Substitutions in a minibinder against a Propionicimonas alpha/beta hydrolase

A leucine flanked by glutamates marked the site examined on the target, an alpha/beta hydrolase family protein from Propionicimonas. It sat on a helix beside a short strand. The binder had 74 residues, and every structure and outcome described here was computed, with none checked by experiment.

Target sequence: MRFVIAPGYLDSDEGHWQTLWQREWGAQAVRTAPSSWDEPEFEDWQAALDAAIEPGSVIVAHSLGCLATLAWLDRHPGVAAGAFLVAVPDAGRPDFPETSRGFARPTTPVADPVLMVGSTDDPYADWPFTQQTAALLGVRLVEVRGGGHLSTASGRGPWHEGRALLDEFVTGLSLTEPHP

Starting binder: MILLLSFINPEDDKYYLAEFELDEDGRLVSSEVYESDVRIVQTSDETLERIRANGFEITETGENEYTPKLIEEN

Predicted starting complex, target first:
């Protein structure tokens, strides 16, 4: 199993659960490498996903990386094995960061397996937005009560529960189904 | 394989996760229950059946709240 780590704005620092999981996975994981983490450009981040994703990869994304991943899945249905999307931000908010303007709200149902993990008090996505987004995309949603943005600042460390969620999701990928 | 249930414990009104590890034959390898701020909003019928097949009774205590109990044998 290949894991593709797709961080958000400013990458994921040394204490971030994505970084800690990547270290545990070693050669099974690759991180996207866009040209800039602090001046994100939509097509640059799409190219970074193209370079990192191989058929059958599981994408593990956080925040802005989720928006990039959802757009990538829409462009490339049936290539990835699935995506694990943590803390999808609301790109439609008036206070959405100017540096991230090239990224848009997801609006189309997702053809590939996806698990969304959202936090009820995420400063970048209120809970109704998260619920509506999961329903609009046709994807499963897991609720984290009071998780903040599920970043390093949320104090999750290696985030045992998040890993259990990912492992359960990956198990479901092998059980869903035969390709006729 | 890893299967998860979430539930509220009525004795303390806190959220818990039950984590089940099954082997390739679907047999229970281990299980653990712990307090968590995670709530599973969608649990499949297949997940419930796999857990029940390993000797657990599952009570639906709310929308996507499933309390497992090991059925003891005499």

Residues numbered above 100 belong to the target, and all others to the binder. Each step was compared with the baseline, the best design up to that point.

The first step combined Met1Arg, Leu4Val and Arg39Gln. Met1 had rested against Thr171 and Leu175, and Leu4 against Ala164, Leu165 and Glu168, while Arg39 had formed a backbone hydrogen bond and a salt bridge with Glu143. The result was a large predicted loss. No reliable binding arrangement emerged; reduced helix contact or removal of the salt bridge could have contributed.

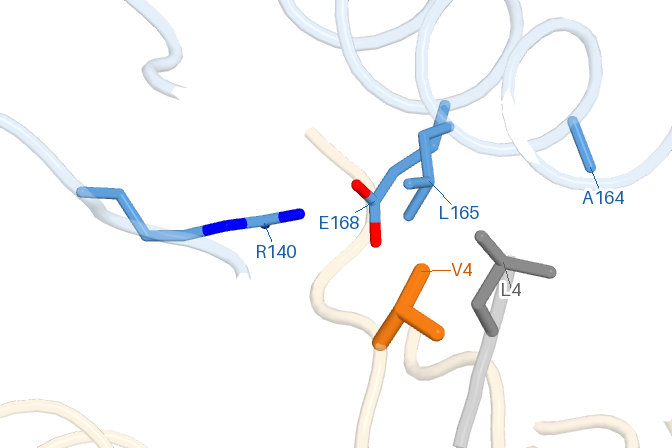
Leu4Val near Ala164, Leu165 and Glu168, with the old side chain gray, the new one orange and target residues blue. In every panel, a dashed line is a polar contact in that particular model; the text follows the consensus of the predictions, so the two can differ.

Ser36Lys, Val41Trp and Gln42Asp came next. Ser36 had grazed Glu161, while Val41 and Gln42, in a binder loop, had contacted Leu141 and Arg140 respectively. This variant scored far below the baseline. Its placement was uncertain, so the potentially favorable charge pairs could not be assessed, and tryptophan may have been too bulky.

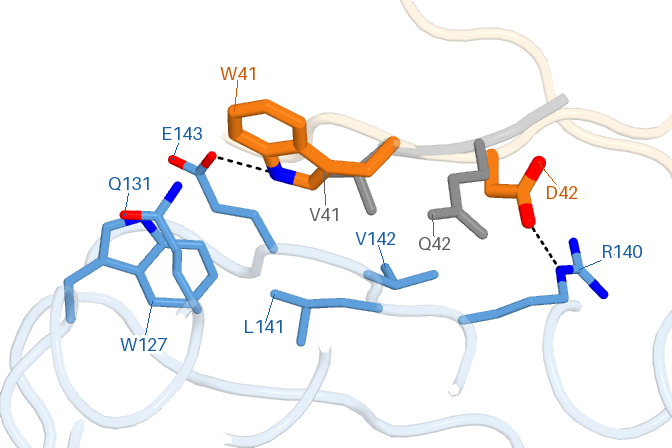
Val41Trp and Gln42Asp near target Arg140, Leu141 and Val142.

Gln42Arg alone replaced the glutamine lying against Arg140. It was expected to reduce affinity. The arginine kept only marginal contact with Arg140, plausibly because their positive charges repelled. Elsewhere, Asp37 came close to the like-charged Glu161, and Ile2 lost its contact with Glu168 and its backbone hydrogen bond to Thr171.

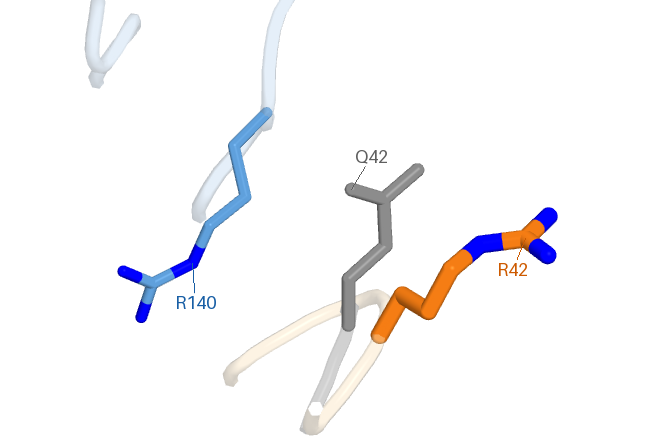
Gln42Arg beside target Arg140.

The following step joined Asp37Gln, Val38Tyr and Gln42Asp. Asp37 had made a backbone hydrogen bond with Arg145 and a salt bridge with Arg156; Val38, on a binder strand, had met Glu161 and Leu165; Gln42 had touched Arg140. Predicted affinity was lower, and the complex could not be modelled with confidence. Neutral glutamine could not preserve the salt bridge, one possible cause among several.

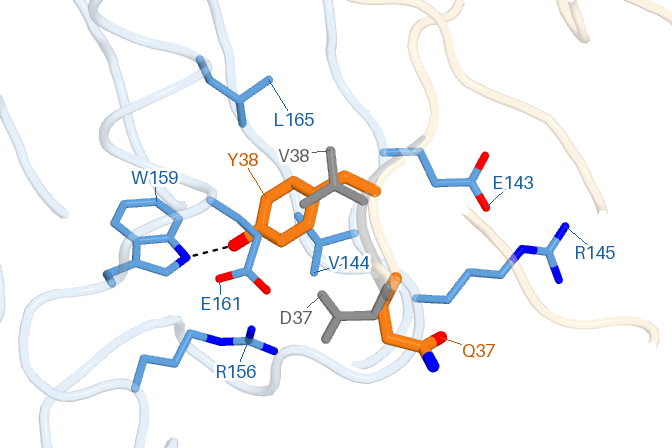
Asp37Gln and Val38Tyr near target Arg145, Arg156, Glu161 and Leu165.

Ser36Tyr, Asp37Trp and Val41Thr altered the loop residues facing Glu161, the Arg145 and Arg156 pair, and Leu141, respectively. The variant was a much poorer predicted binder, without a dependable position on the target. Adjacent aromatic rings may have crowded this charged region, and the acidic partner of Arg156 was again absent.

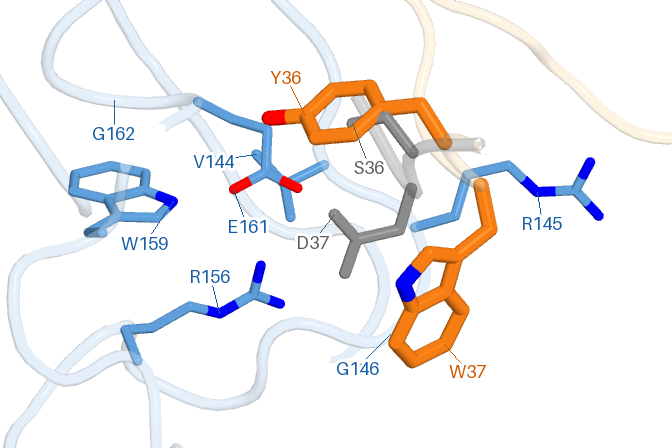
Ser36Tyr and Asp37Trp, overlaid on the baseline pose, near target Arg145, Arg156 and Glu161.

Met1Phe, Leu3Pro and Glu19Pro all fell in binder strands. Met1 had contacted Thr171 and Leu175, whereas Leu3 had only brushed Glu168, and Glu19 His160 and Ala164. A large predicted loss followed, with the interface unresolved. Proline lacks the backbone hydrogen used in strand pairing, so the binder's own sheet may have suffered.

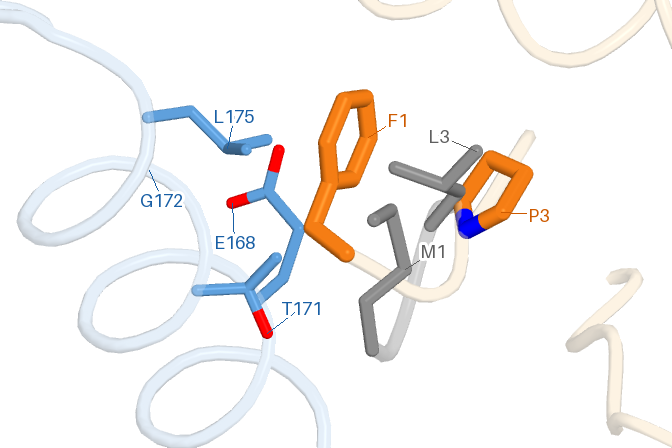
Met1Phe and Leu3Pro, overlaid on the baseline pose, near target Glu168, Thr171 and Leu175.

Another step introduced Ile2Tyr, Val41Ser and Glu46Ser. Ile2 had lain against Asp167 and Glu168, its backbone hydrogen-bonded to Thr171. Val41 had touched Leu141, and Glu46, in the binder's helix, had just reached Leu175. The combination was expected to reduce affinity sharply. Docking was unreliable, though tyrosine might have fitted the target helix poorly and serine offered Leu141 little nonpolar surface.

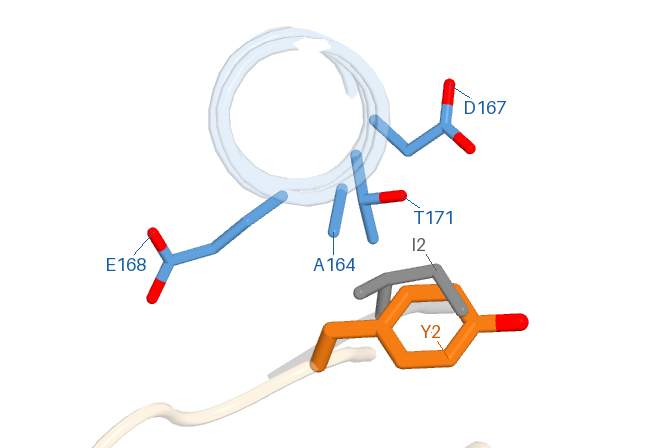
Ile2Tyr near target Asp167, Glu168 and Thr171.

Glu19Thr, Tyr34Val and Val38Tyr were then made together. Glu19 had skimmed His160 and Ala164, Tyr34 had leaned on His160 and Glu161, and Val38 on Glu161 and Leu165. Predicted affinity fell steeply, and no trustworthy complex was obtained. Removing one ring may have cost contact, while adding another at position 38 may have caused crowding.

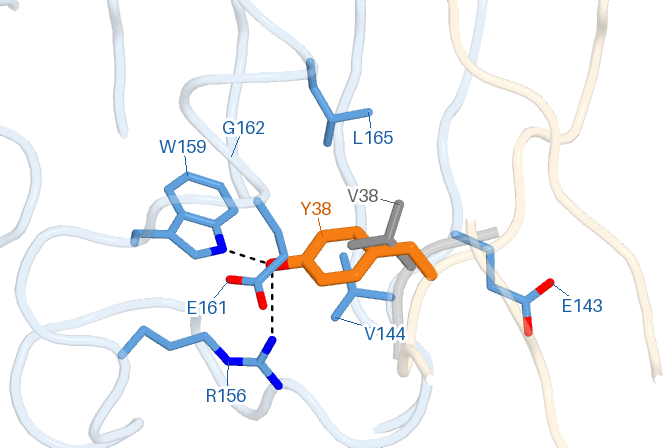
Val38Tyr among target Val144, Glu161 and Leu165.

Leu17Tyr changed a strand residue that had made only faint contact with Glu161. It scored far below the baseline, leaving the binder's location in doubt. So slight an original contact did not explain the result; leucine may instead have supported the binder's fold or neighboring interface residues.

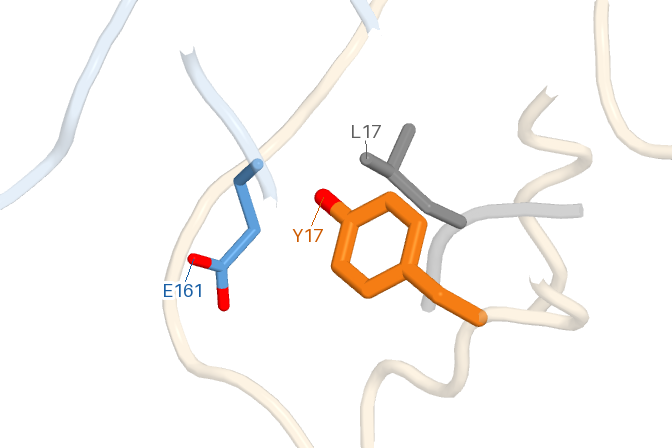
Leu17Tyr near target Glu161.

Val38Leu lengthened the side chain facing Glu161 and Leu165 by one carbon. The variant was a poorer predicted binder. Leucine retained both contacts and also reached Val144, so added contact brought no benefit. Together with the tyrosine variants, this suggested limited room between the target's strand and helix.

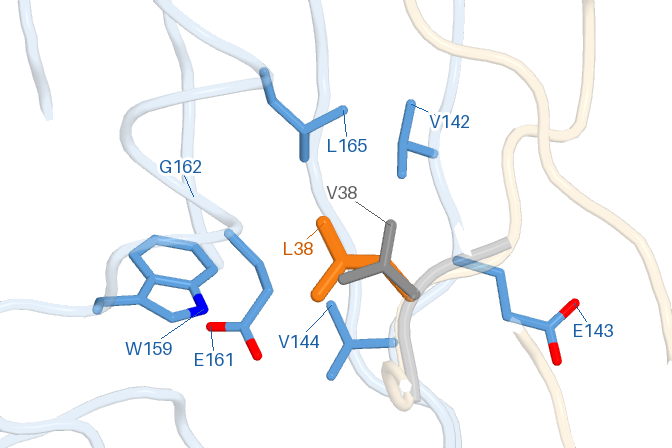
Val38Leu among target Val144, Glu161 and Leu165.

Leu17Lys, Ile40Met and Arg50Lys affected residues with glancing contacts: Leu17 with Glu161, Ile40 with Arg140 and Leu165, and Arg50 with Leu175. Together they produced a large predicted loss and no well-defined interface. The contacts gave little explanation, although replacing Leu17 had already proved costly on its own.

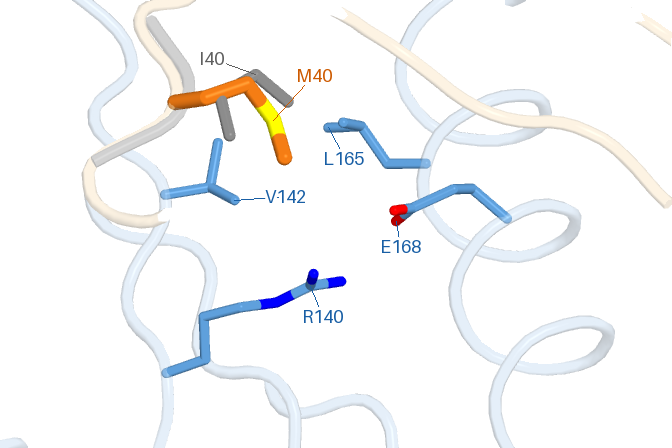
Ile40Met near target Arg140, Val142 and Leu165.

The next step comprised Leu4Met, Ser36Glu and Val41Tyr. Leu4 had covered Ala164, Leu165 and Glu168, Ser36 had lightly touched Glu161, and Val41 had met Leu141. Predicted affinity was much lower, and the binding geometry remained uncertain. Glutamate at position 36 could have repelled Glu161, but its effect was not isolated.

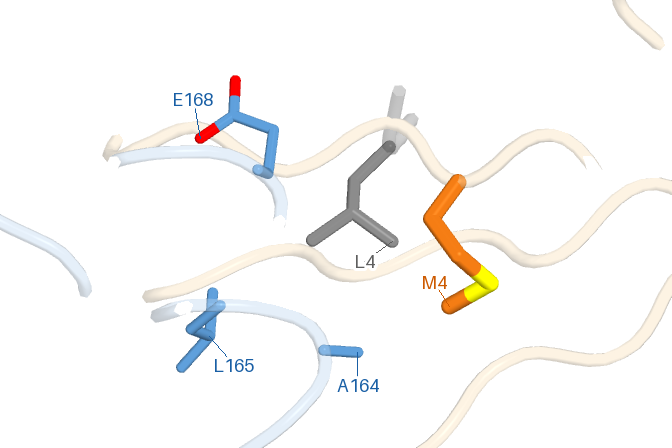
Leu4Met, overlaid on the baseline pose, near target Ala164, Leu165 and Glu168.

Met1Thr shortened the binder's first residue, which had spanned Thr171 and Leu175. It scored below the baseline. Threonine still touched Thr171 but no longer reached Leu175, and its branched shape may have suited this spot less well.

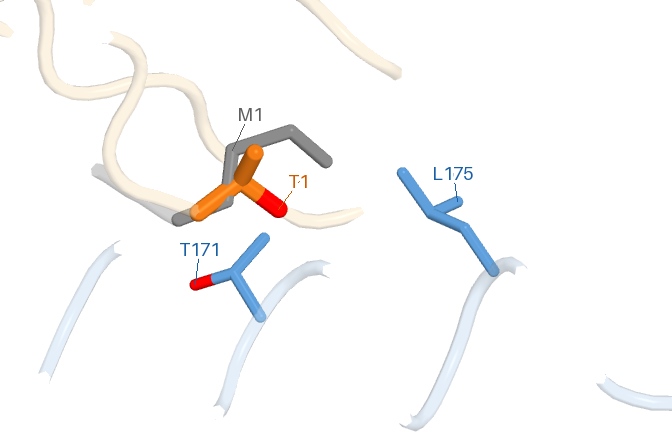
Met1Thr beside target Thr171 and Leu175.

Met1Asn placed an amide at the same position, again replacing the methionine against Thr171 and Leu175. This was a predicted gain, and the variant became the baseline. Like threonine, asparagine contacted Thr171 without Leu175, so these contacts did not account for the opposite outcomes. In the new baseline, Arg50 rested against Leu175.

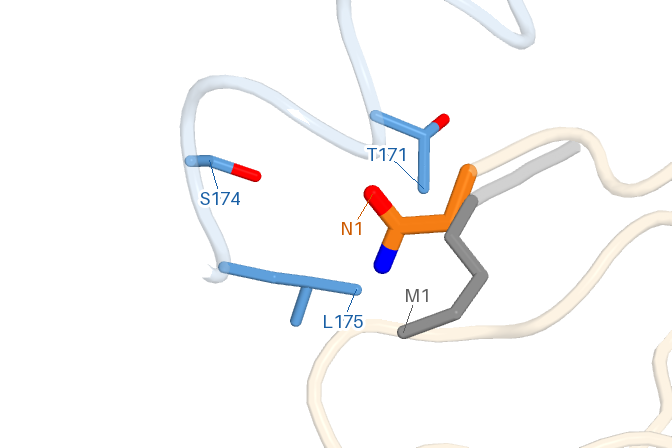
Met1Asn near target Thr171, Ser174 and Leu175.

Asn1Tyr, Leu17Asn and Arg50Phe followed. Asn1 had contacted Thr171, Leu17 had grazed Glu161, and Arg50 had lain against Leu175. The variant was a far poorer predicted binder and could not be placed reliably. Aromatic rings may have crowded the end of the target helix, or losing Leu17 may again have mattered.

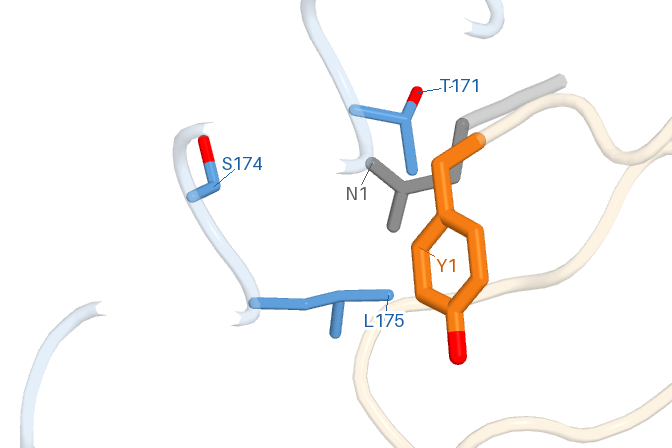
Asn1Tyr near target Thr171, Ser174 and Leu175.

Asn1Gln, Val38Ala and Val41Met were applied together. Asn1 had touched Thr171, Val38 had met Glu161 and Leu165, and Val41 had made both packing contact and a backbone hydrogen bond with Leu141. The combination was expected to enhance affinity greatly and became the baseline. Gln1 and Met41 preserved their predecessors' contacts, while Ala38 only skimmed Val142, Glu143, Val144 and Leu165. Tyr15 gained contact and a hydrogen bond with Glu143, and the Asp13 backbone bonded to Arg145, although Arg39 lost its packing against Glu143. The smaller alanine may have let the binder settle against the target strand, but no substitution could be credited individually.

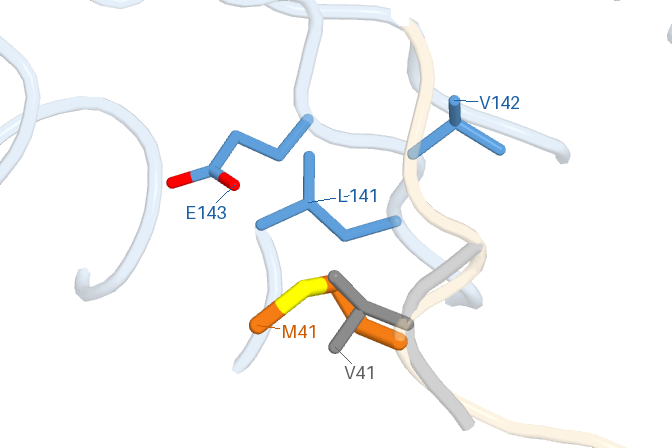
Val41Met beside target Leu141, Val142 and Glu143.

Gln42Ile replaced a glutamine that now hydrogen-bonded to Arg140 through its backbone and to the Leu141 backbone through its side chain. A large predicted loss resulted. Isoleucine made only slight contact with either residue, and both bonds disappeared. As with arginine earlier, the result suggested that a neutral amide suited this edge of the strand.

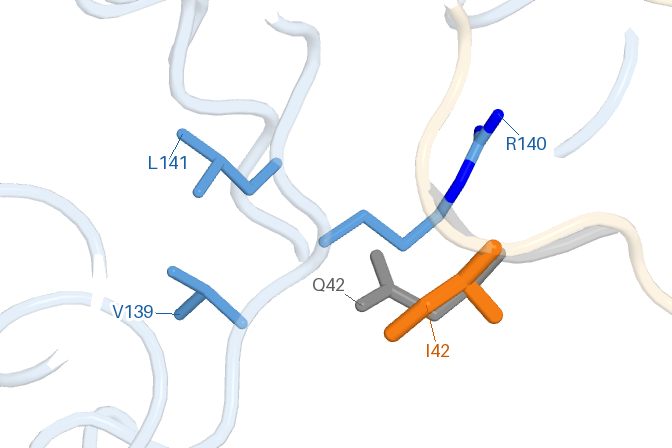
Gln42Ile near target Val139, Arg140 and Leu141.

The best design overall carried Met1Gln, Val38Ala and Val41Met. It was a much better predicted binder than the starting design, with a confidently modelled interface.

Final binder: QILLLSFINPEDDKYYLAEFELDEDGRLVSSEVYESDARIMQTSDETLERIRANGFEITETGENEYTPKLIEEN

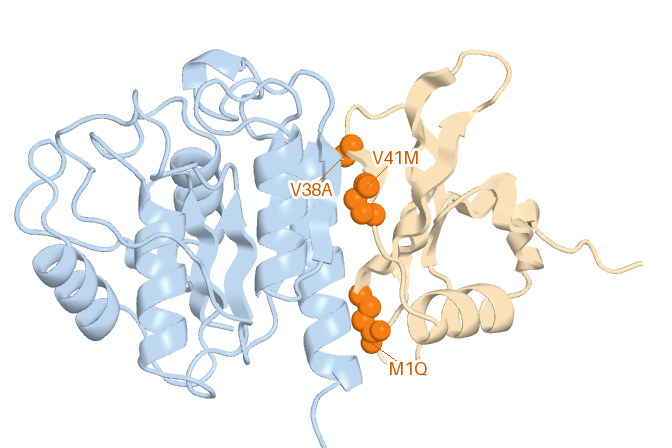
The whole final complex, with the target pale blue, the binder pale orange and side chains differing from the start as orange spheres.

Overall, the predictions favored a binder that paired its backbone with the target strand while covering the adjacent helix. Asp37, Arg39 and Met41 made backbone hydrogen bonds to Arg145, Glu143 and Leu141. Around them, the preferred design had an acid at position 37 for Arg156, a tyrosine at 15 bonding to Glu143 and Arg145, a nonpolar side chain at 41, and an amide at 42. Along the helix, it kept aliphatic Ile2 and Leu4, Tyr34 and a hydrogen-bonding Ser36 at Glu161, and Arg50 at Leu175, with an amide at position 1 and a small residue at 38. Many of these preferences rested on combined substitutions or retained contacts. The single substitutions argued most directly against enlarging position 38, placing a positive or branched nonpolar side chain at 42, using threonine at 1, or replacing Leu17 with tyrosine; strand prolines also appeared best avoided.